# Redesigning a nanobody against Eimeriidae thioredoxin

Target, thioredoxin from Eimeriidae: MPSQLVKSAQEYDAATQEGTVVVTFFATWNGPSRQIKPFVEEQSNKKEYANFKFVQVDADECPELTEREDVSSMPTLKIYKNGKCIQNLAGANVNTVSECLKKLIQAN

Starting nanobody, numbered sequentially along the chain: QVQLQESGGGLVQPGGSLRLSCAASGDISSFEPMGWYRQSPGKQRELVATILSDGSTRHVYSVKGRFTISRENAKNAWYLQMNSLKPEDTGVYYCHAYPRGFRRSWGQGTQVTVSS

All structures and binding outcomes described here were computed, and none was measured.

## The CDR1 and CDR3 loops

The first mutant had proline in place of the nanobody's Glu32, in CDR1. The starting design had no reliable pose on the target, so the glutamate had no known partner. This mutant underperformed the start in silico. Its placement was just as uncertain, leaving no contacts to explain the loss.

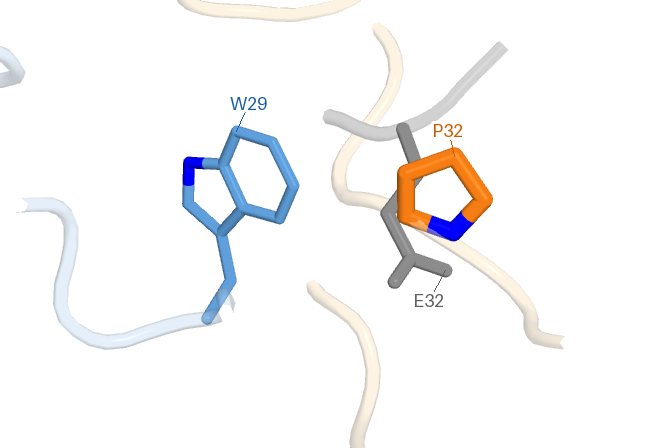
Proline in place of Glu32 near target Trp29, with the old side chain gray, the new one orange and the target's residues blue. Here and below, any dashes link polar atoms that lie close in one sampled model; the text goes by what most predictions agree on, which may be fewer bonds.

The next mutant put glutamate in place of Pro33 in CDR1 and glutamine in place of Arg103 in CDR3, neither of which had an assignable contact. Computed binding went down. Again no dependable complex emerged, and the two changes could not be separated.

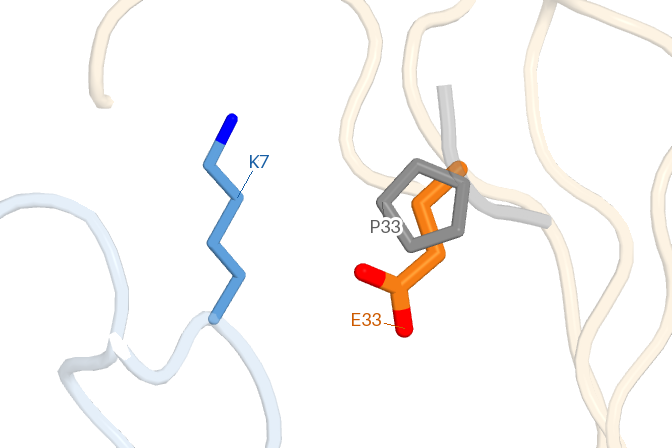
Glutamate in place of Pro33 near target Lys7, with the old binder laid onto the new pose.

Lysine in place of Glu32 was then combined with alanine in place of Tyr98 in CDR3, whose partners were also unknown. The pair was predicted to be damaging. The pose remained unresolved and offered no explanation, and the start was still the best design so far.

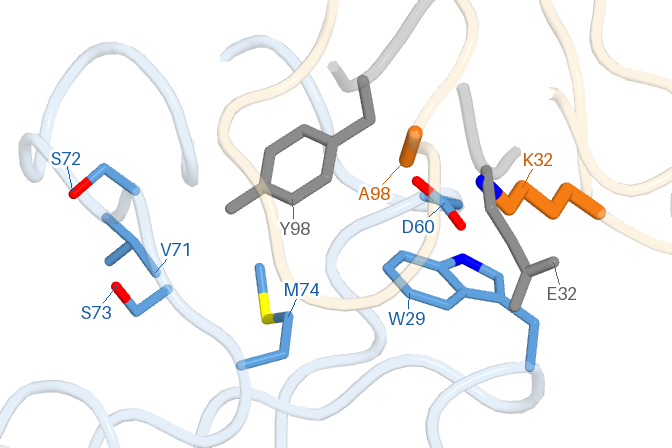
Alanine in place of Tyr98 and lysine in place of Glu32, with target Trp29, Asp60 and Val71 through Met74.

Another mutant of the unplaced starting design had tryptophan in place of Tyr98 and lysine in place of Gly101, both in CDR3. It outperformed the start in silico and became the best design so far. A credible pose now appeared, with the nanobody's Trp98 lying against target Trp29, Ser72 and Met74, while Lys101 found no lasting partner. A broad indole ring plausibly suited those aromatic and methionine side chains, although the lysine could have contributed indirectly.

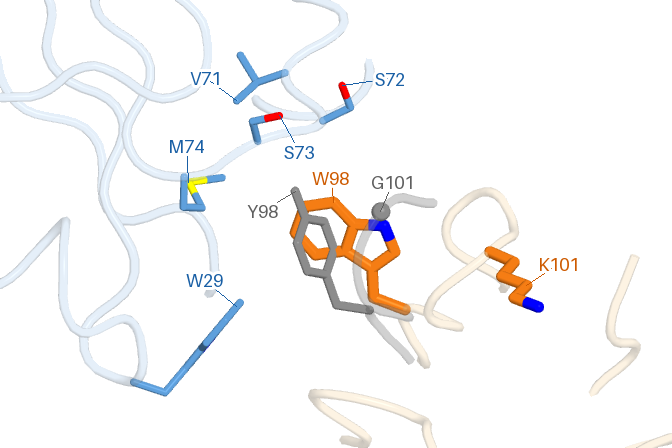
Tryptophan in place of Tyr98 and lysine in place of Gly101, with target Trp29 and Val71 through Met74.

On that background came tyrosine in place of Glu32 and phenylalanine in place of His96 in CDR3. The glutamate had rested against target Trp29, and the histidine had made no consistent contact. Predicted binding was sharply reduced. The complex lost its defined pose, perhaps because one of the new rings crowded the interface or disturbed a loop, but neither change was tested alone.

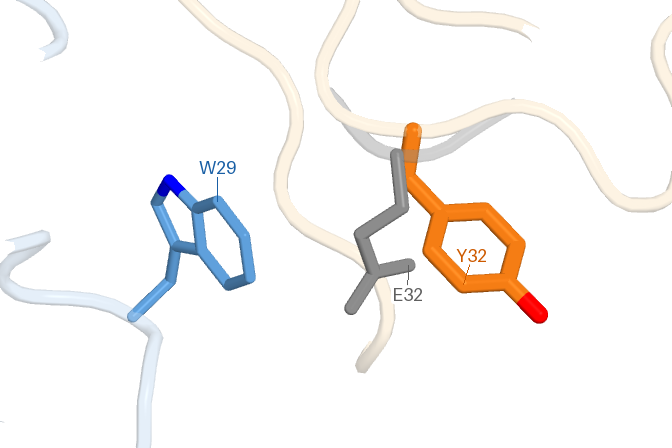
Tyrosine in place of Glu32 beside target Trp29, with the mutant laid onto the earlier design's pose.

## CDR2 and CDR3 around Trp29 and the acidic surface

The following mutant carried phenylalanine in place of Arg58, a CDR2 residue that had formed salt bridges with the target's Asp58, Asp60 and Glu61. Computed binding fell steeply. No reliable pose remained. The likely reason was that a neutral ring could offer these clustered carboxylates neither a positive charge nor hydrogen bonds.

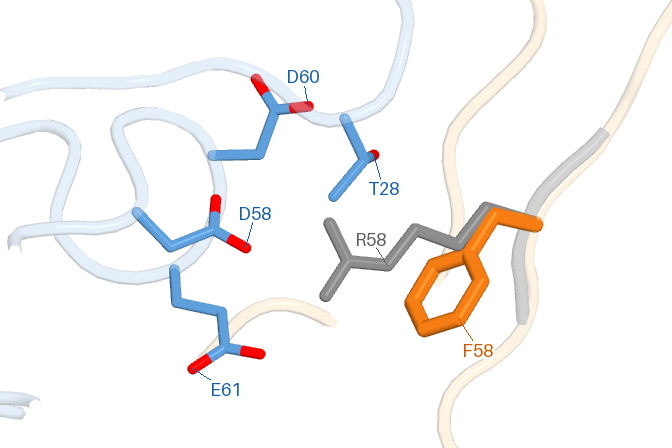
Phenylalanine in place of Arg58, laid onto the earlier design's pose, with target Thr28, Asp58, Asp60 and Glu61.

Next came alanine in place of Leu52 in CDR2 and alanine in place of Phe102 in CDR3. The leucine had packed against target Trp29, whereas the phenylalanine had no persistent contact. Predicted binding improved, and both changes were carried forward. Ala52 only grazed Trp29, and Ala102 still had no steady partner. Removing bulk may have let the loops settle more comfortably, though the gain could not be assigned to either position.

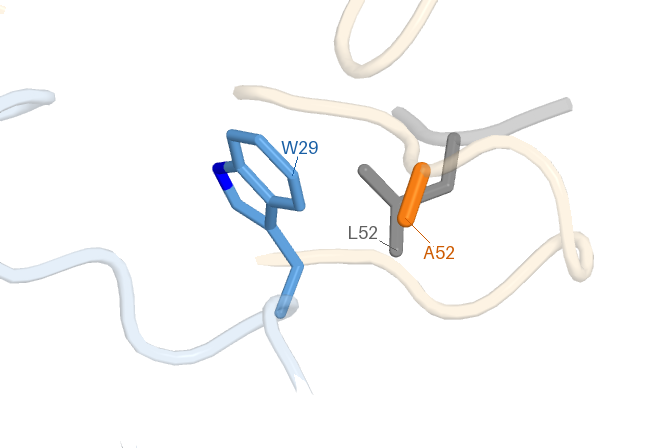
Alanine in place of Leu52 beside target Trp29.

Serine was then tried in place of the nanobody's Arg58, which in this design paired with target Asp58 and Glu61. The mutant underperformed the best design so far by a wide margin in silico. Its pose was undefined. Serine can donate a hydrogen bond, but it was probably too short, and lacked the charge, to stand in for arginine.

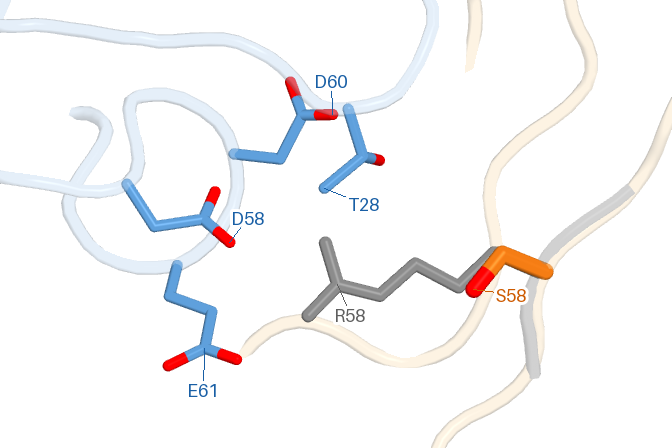
Serine in place of Arg58, laid onto the earlier design's pose, with target Thr28, Asp58, Asp60 and Glu61.

Another mutant had phenylalanine in place of Ala52, the residue that just brushed target Trp29. This was predicted to be severely damaging. The nanobody could no longer be placed with confidence. Since both leucine and alanine had been accommodated here, the space beside Trp29 seemed too tight for a rigid aromatic ring.

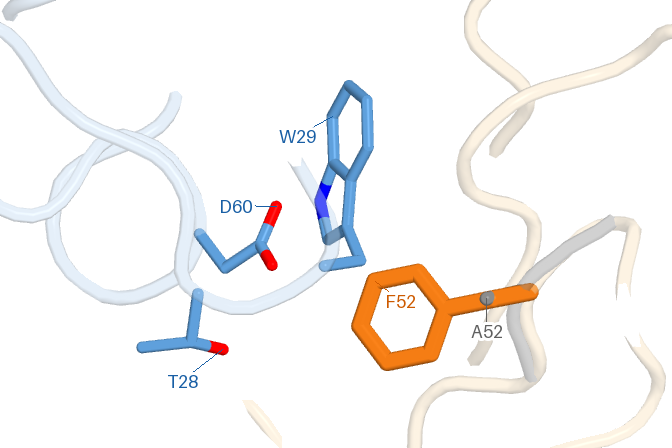
Phenylalanine in place of Ala52, laid onto the earlier design's pose, with target Thr28, Trp29 and Asp60.

In CDR3, leucine was put in place of Arg104, which had leaned on Glu67 in a target helix. Computed binding went down. Leu104 made no stable contact, and the nanobody's Trp106 lost its hydrogen bond to Glu67, although Trp98 picked up packing against target Thr66. The shorter, branched side chain may have loosened the hold on this helix.

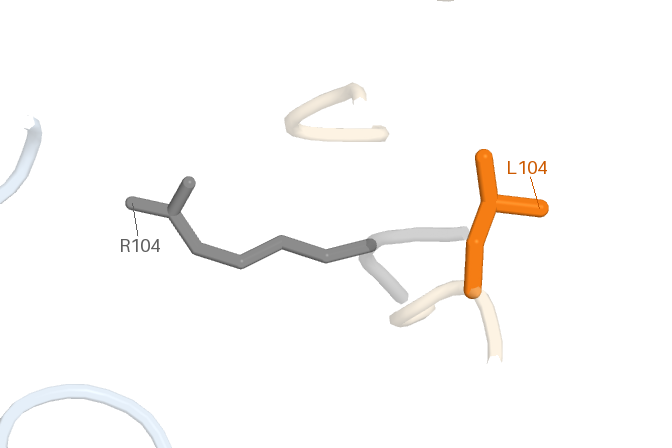
Leucine in place of Arg104, with the old binder laid onto the new pose and no target residue close enough to draw.

Isoleucine in place of the nanobody's Arg58 again changed the partner of target Asp58 and Glu61. Predicted binding was greatly reduced. As with phenylalanine and serine, no trustworthy pose was found. That aromatic, small polar and aliphatic side chains all fared alike suggested that the acidic patch needed the arginine's charge and reach.

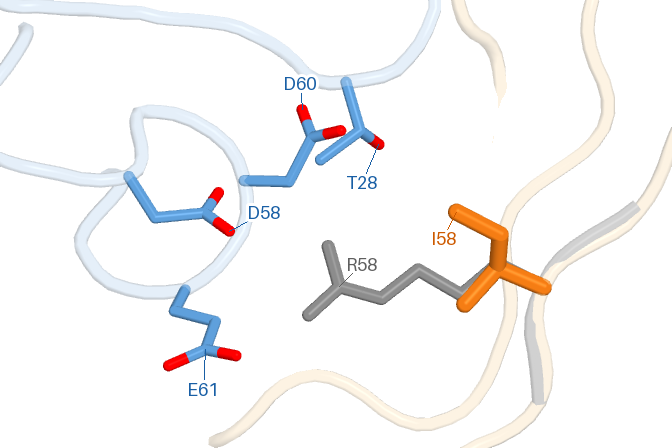
Isoleucine in place of Arg58, laid onto the earlier design's pose, with target Thr28, Asp58, Asp60 and Glu61.

The next mutant restored two original residues, with tyrosine in place of Trp98 and phenylalanine in place of Ala102. The tryptophan had covered target Trp29, Ser72 and Met74, while the alanine had no regular contact. The combination underperformed in silico. Both new rings packed on Trp29, but Tyr98 did not reach Ser72 or Met74. This fitted the idea that the larger indole was needed to span the site, although the returning phenylalanine may have shared the blame.

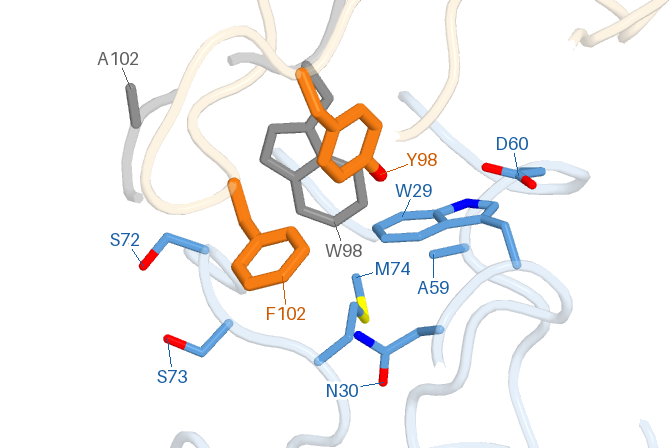
Tyrosine in place of Trp98 and phenylalanine in place of Ala102, with target residues including Trp29, Asp60, Ser72 and Met74.

Tyrosine was then put in place of Arg103, a CDR3 residue with no steady hold on the target. The change was predicted to be tolerated, with essentially no gain or loss, and was not kept. Tyr103 did pack against target Ser72, but that contact apparently added little.

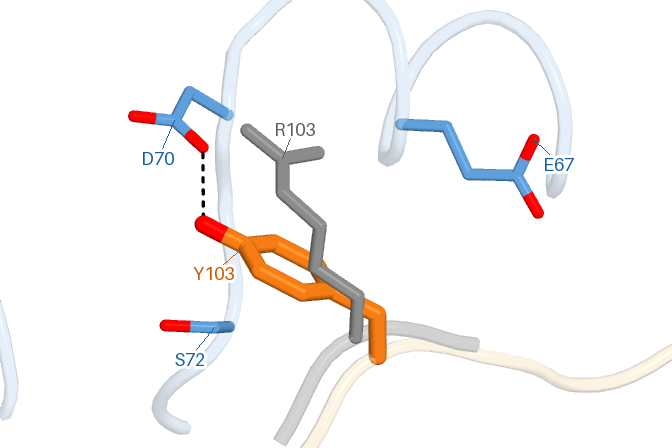
Tyrosine in place of Arg103, with target Glu67, Asp70 and Ser72.

Back in CDR1, alanine was tried in place of Pro33, which had sat against target Trp29. Computed binding went up, making this the best design so far. Ala33 kept that contact, and the nanobody's Ala52 now packed properly on Trp29 too. In CDR3, Trp98 gained a hydrogen bond to the backbone of target Ser72 and Arg104 a salt bridge to target Asp60, while framework Arg45 lost its bridge to target Glu64. A small residue without proline's ring may have let the nanobody close more snugly around Trp29.

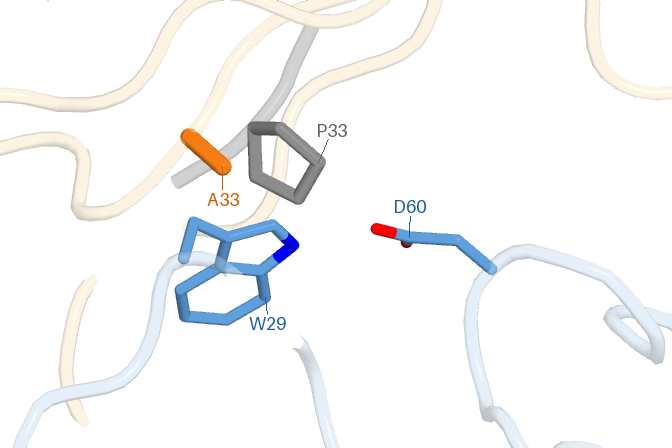
Alanine in place of Pro33, with target Trp29 and Asp60.

## Around Asp60 and the neighboring helix

The following mutant had methionine in place of Arg104. By now that arginine bridged to target Asp60, hydrogen-bonded to the backbone of Ala59 and packed on Pro63 and Glu67. Predicted binding was about unchanged, so the arginine stayed. Met104 lay along target Thr66 and Glu67. The nanobody's Arg58 and Trp98 took up polar contacts with Asp60, and Arg45 regained target Glu64, but Trp98 let go of Ser72 and Trp106 lost its hydrogen bond to Glu67. These gains and losses seemed to cancel, suggesting that a charge at 104 was dispensable.

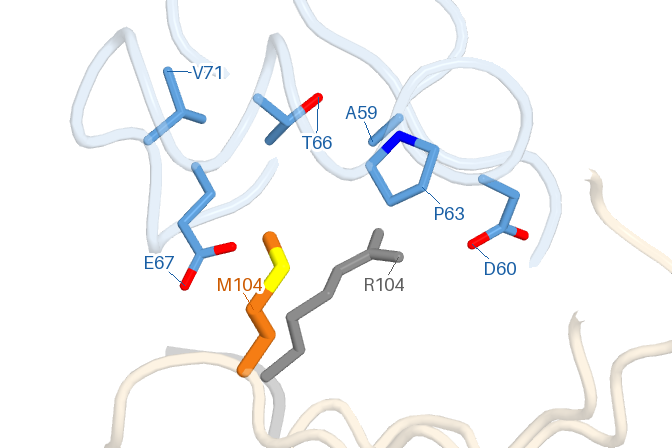
Methionine in place of Arg104, with target Ala59, Asp60, Pro63, Thr66, Glu67 and Val71.

Two CDR2 changes came next, methionine in place of Thr50 and tyrosine in place of Arg58. The threonine had only skimmed target Asp60, and the arginine had been paired with target Asp58 and Glu61. In silico, the mutant underperformed badly. It had no dependable pose. Given the earlier results at 58, losing the arginine was probably enough, and the methionine's own effect remained unknown.

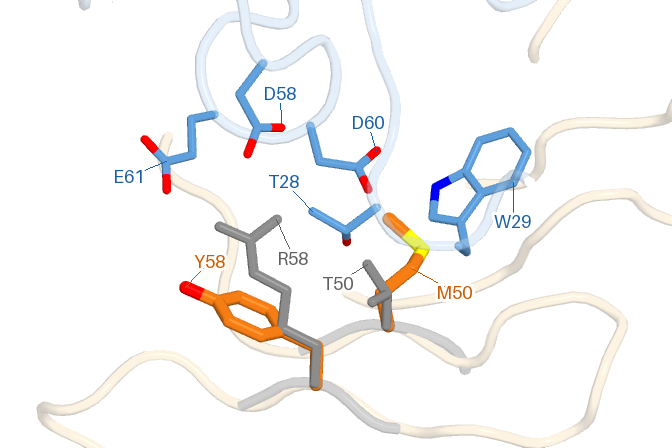
Tyrosine in place of Arg58 and methionine in place of Thr50, laid onto the earlier design's pose, with target Thr28, Trp29, Asp58, Asp60 and Glu61.

Lysine in place of Arg104 kept a positive charge at the position that touched target Ala59, Asp60, Pro63 and Glu67. Computed binding went down. Lys104 still packed on Glu67, but it hydrogen-bonded to the backbone of target Val71 and no longer engaged Asp60, and the nanobody's Trp98 lost its hydrogen bond to Ser72. Unlike methionine, lysine brought no compensating contacts elsewhere, which may explain the difference. Charge alone did not appear to decide the outcome here.

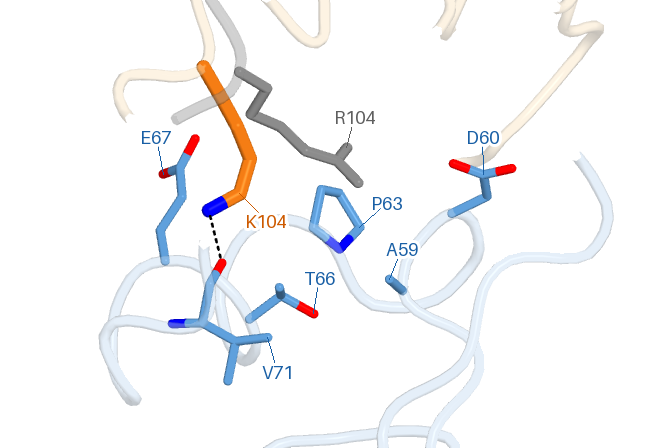
Lysine in place of Arg104, with target Ala59, Asp60, Pro63, Thr66, Glu67 and Val71.

Another mutant put glutamine in place of both Thr50, with its slight touch on target Asp60, and Arg104, with its contacts to target Ala59, Asp60, Pro63 and Glu67. The pair was predicted to be advantageous and gave the new best design so far. Gln50 hydrogen-bonded to Asp60, as did the nanobody's Trp98, while Gln104 bonded to the backbone of Pro63 and packed on Glu67. Framework Tyr37 and Leu47 stopped packing on Asp60, and Trp98 on Ala59. The longer amide at 50 may have supplied Asp60 with a partner while the one at 104 held the helix, but neither was tested alone.

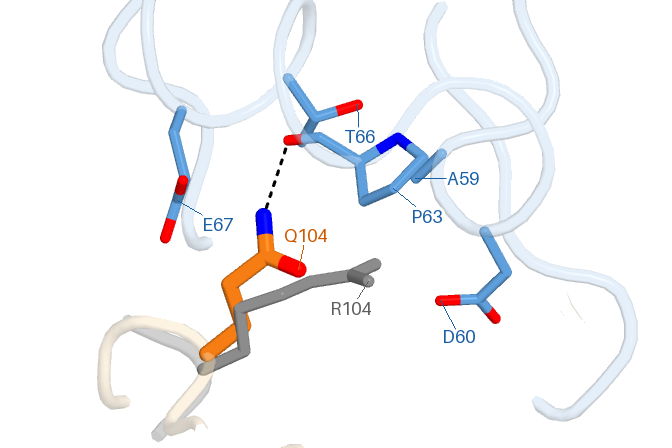
Glutamine in place of Arg104, with target Ala59, Asp60, Pro63, Thr66 and Glu67.

Glycine was then tried in place of Pro99, a CDR3 residue that had no lasting contact with the target. Predicted binding improved, and the change was kept. Gly99 made no steady contact either, but other residues shifted. The nanobody's Arg45 bridged to target Glu64, Arg58 added a bridge to Asp60, and Trp98 packed on Ala59 again. In exchange, Trp98 stopped packing on target Ser72, Gln104 left Glu67, and Arg103 lost a bridge to Asp70. The effect was presumably indirect, with a freer backbone letting the neighboring tryptophan and the rest of the interface reseat.

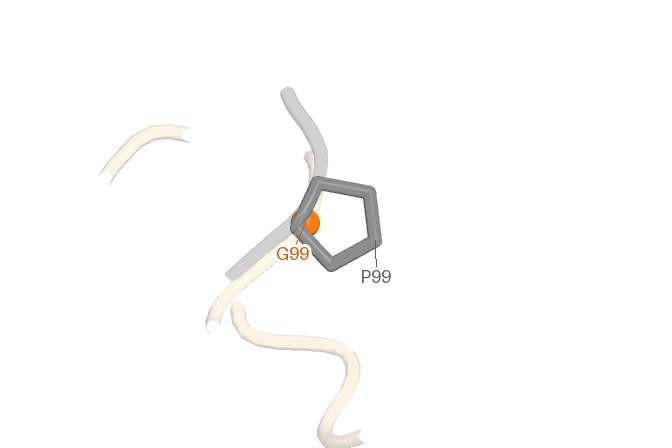
Glycine in place of Pro99, with no target residue close enough to draw.

## The whole interface

That mutant was the best design overall. It far outperformed the start in silico and had a confidently predicted interface. It carried Ala33, Gln50, Ala52, Trp98, Gly99, Lys101, Ala102 and Gln104 as its changes.

Final sequence: QVQLQESGGGLVQPGGSLRLSCAASGDISSFEAMGWYRQSPGKQRELVAQIASDGSTRHVYSVKGRFTISRENAKNAWYLQMNSLKPEDTGVYYCHAWGRKARQSWGQGTQVTVSS

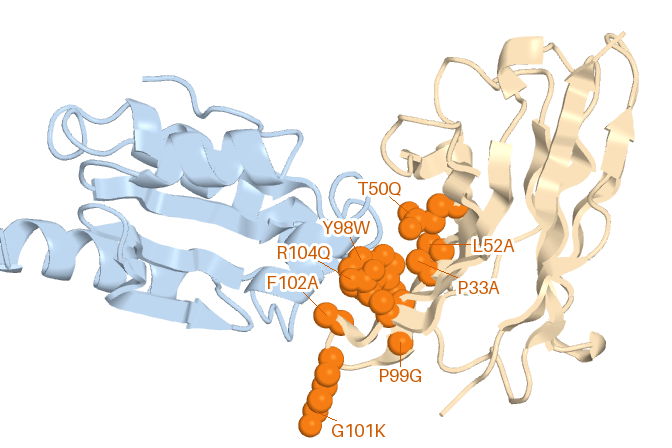
The whole final complex, with the target pale blue, the nanobody pale orange and the side chains that differ from the start as orange spheres.

The predictions favored a binder that met the target's acidic patch with charge and hydrogen bonds. The clearest requirement was arginine at nanobody position 58, facing target Asp58, Asp60 and Glu61. Every mutant lacking it lost its pose. Asp60 also took hydrogen bonds from the nanobody's Gln50 and Trp98 and, through its backbone, from Tyr37.

Around target Trp29, they favored one large ring with compact neighbors. The nanobody's Trp98 spanned Trp29, Ala59, Thr66 and Met74, while Glu32 and Ala33 also packed on Trp29 and Ala102 rested on target Ser72. Small residues at 33 and 52 and a flexible glycine at 99 suited this arrangement, although the alanines at 52 and 102 were only introduced together.

Along the target helix, the framework did much of the work, with Tyr37 and Trp106 on Pro63 and Arg45 paired with Glu64. At nanobody position 104, the modelled interface accepted arginine, methionine or, alongside Gln50, glutamine. The predictions argued against leucine or lysine there, phenylalanine at 52 and, less conclusively, replacing Glu32. Above all, they argued against an uncharged side chain at 58.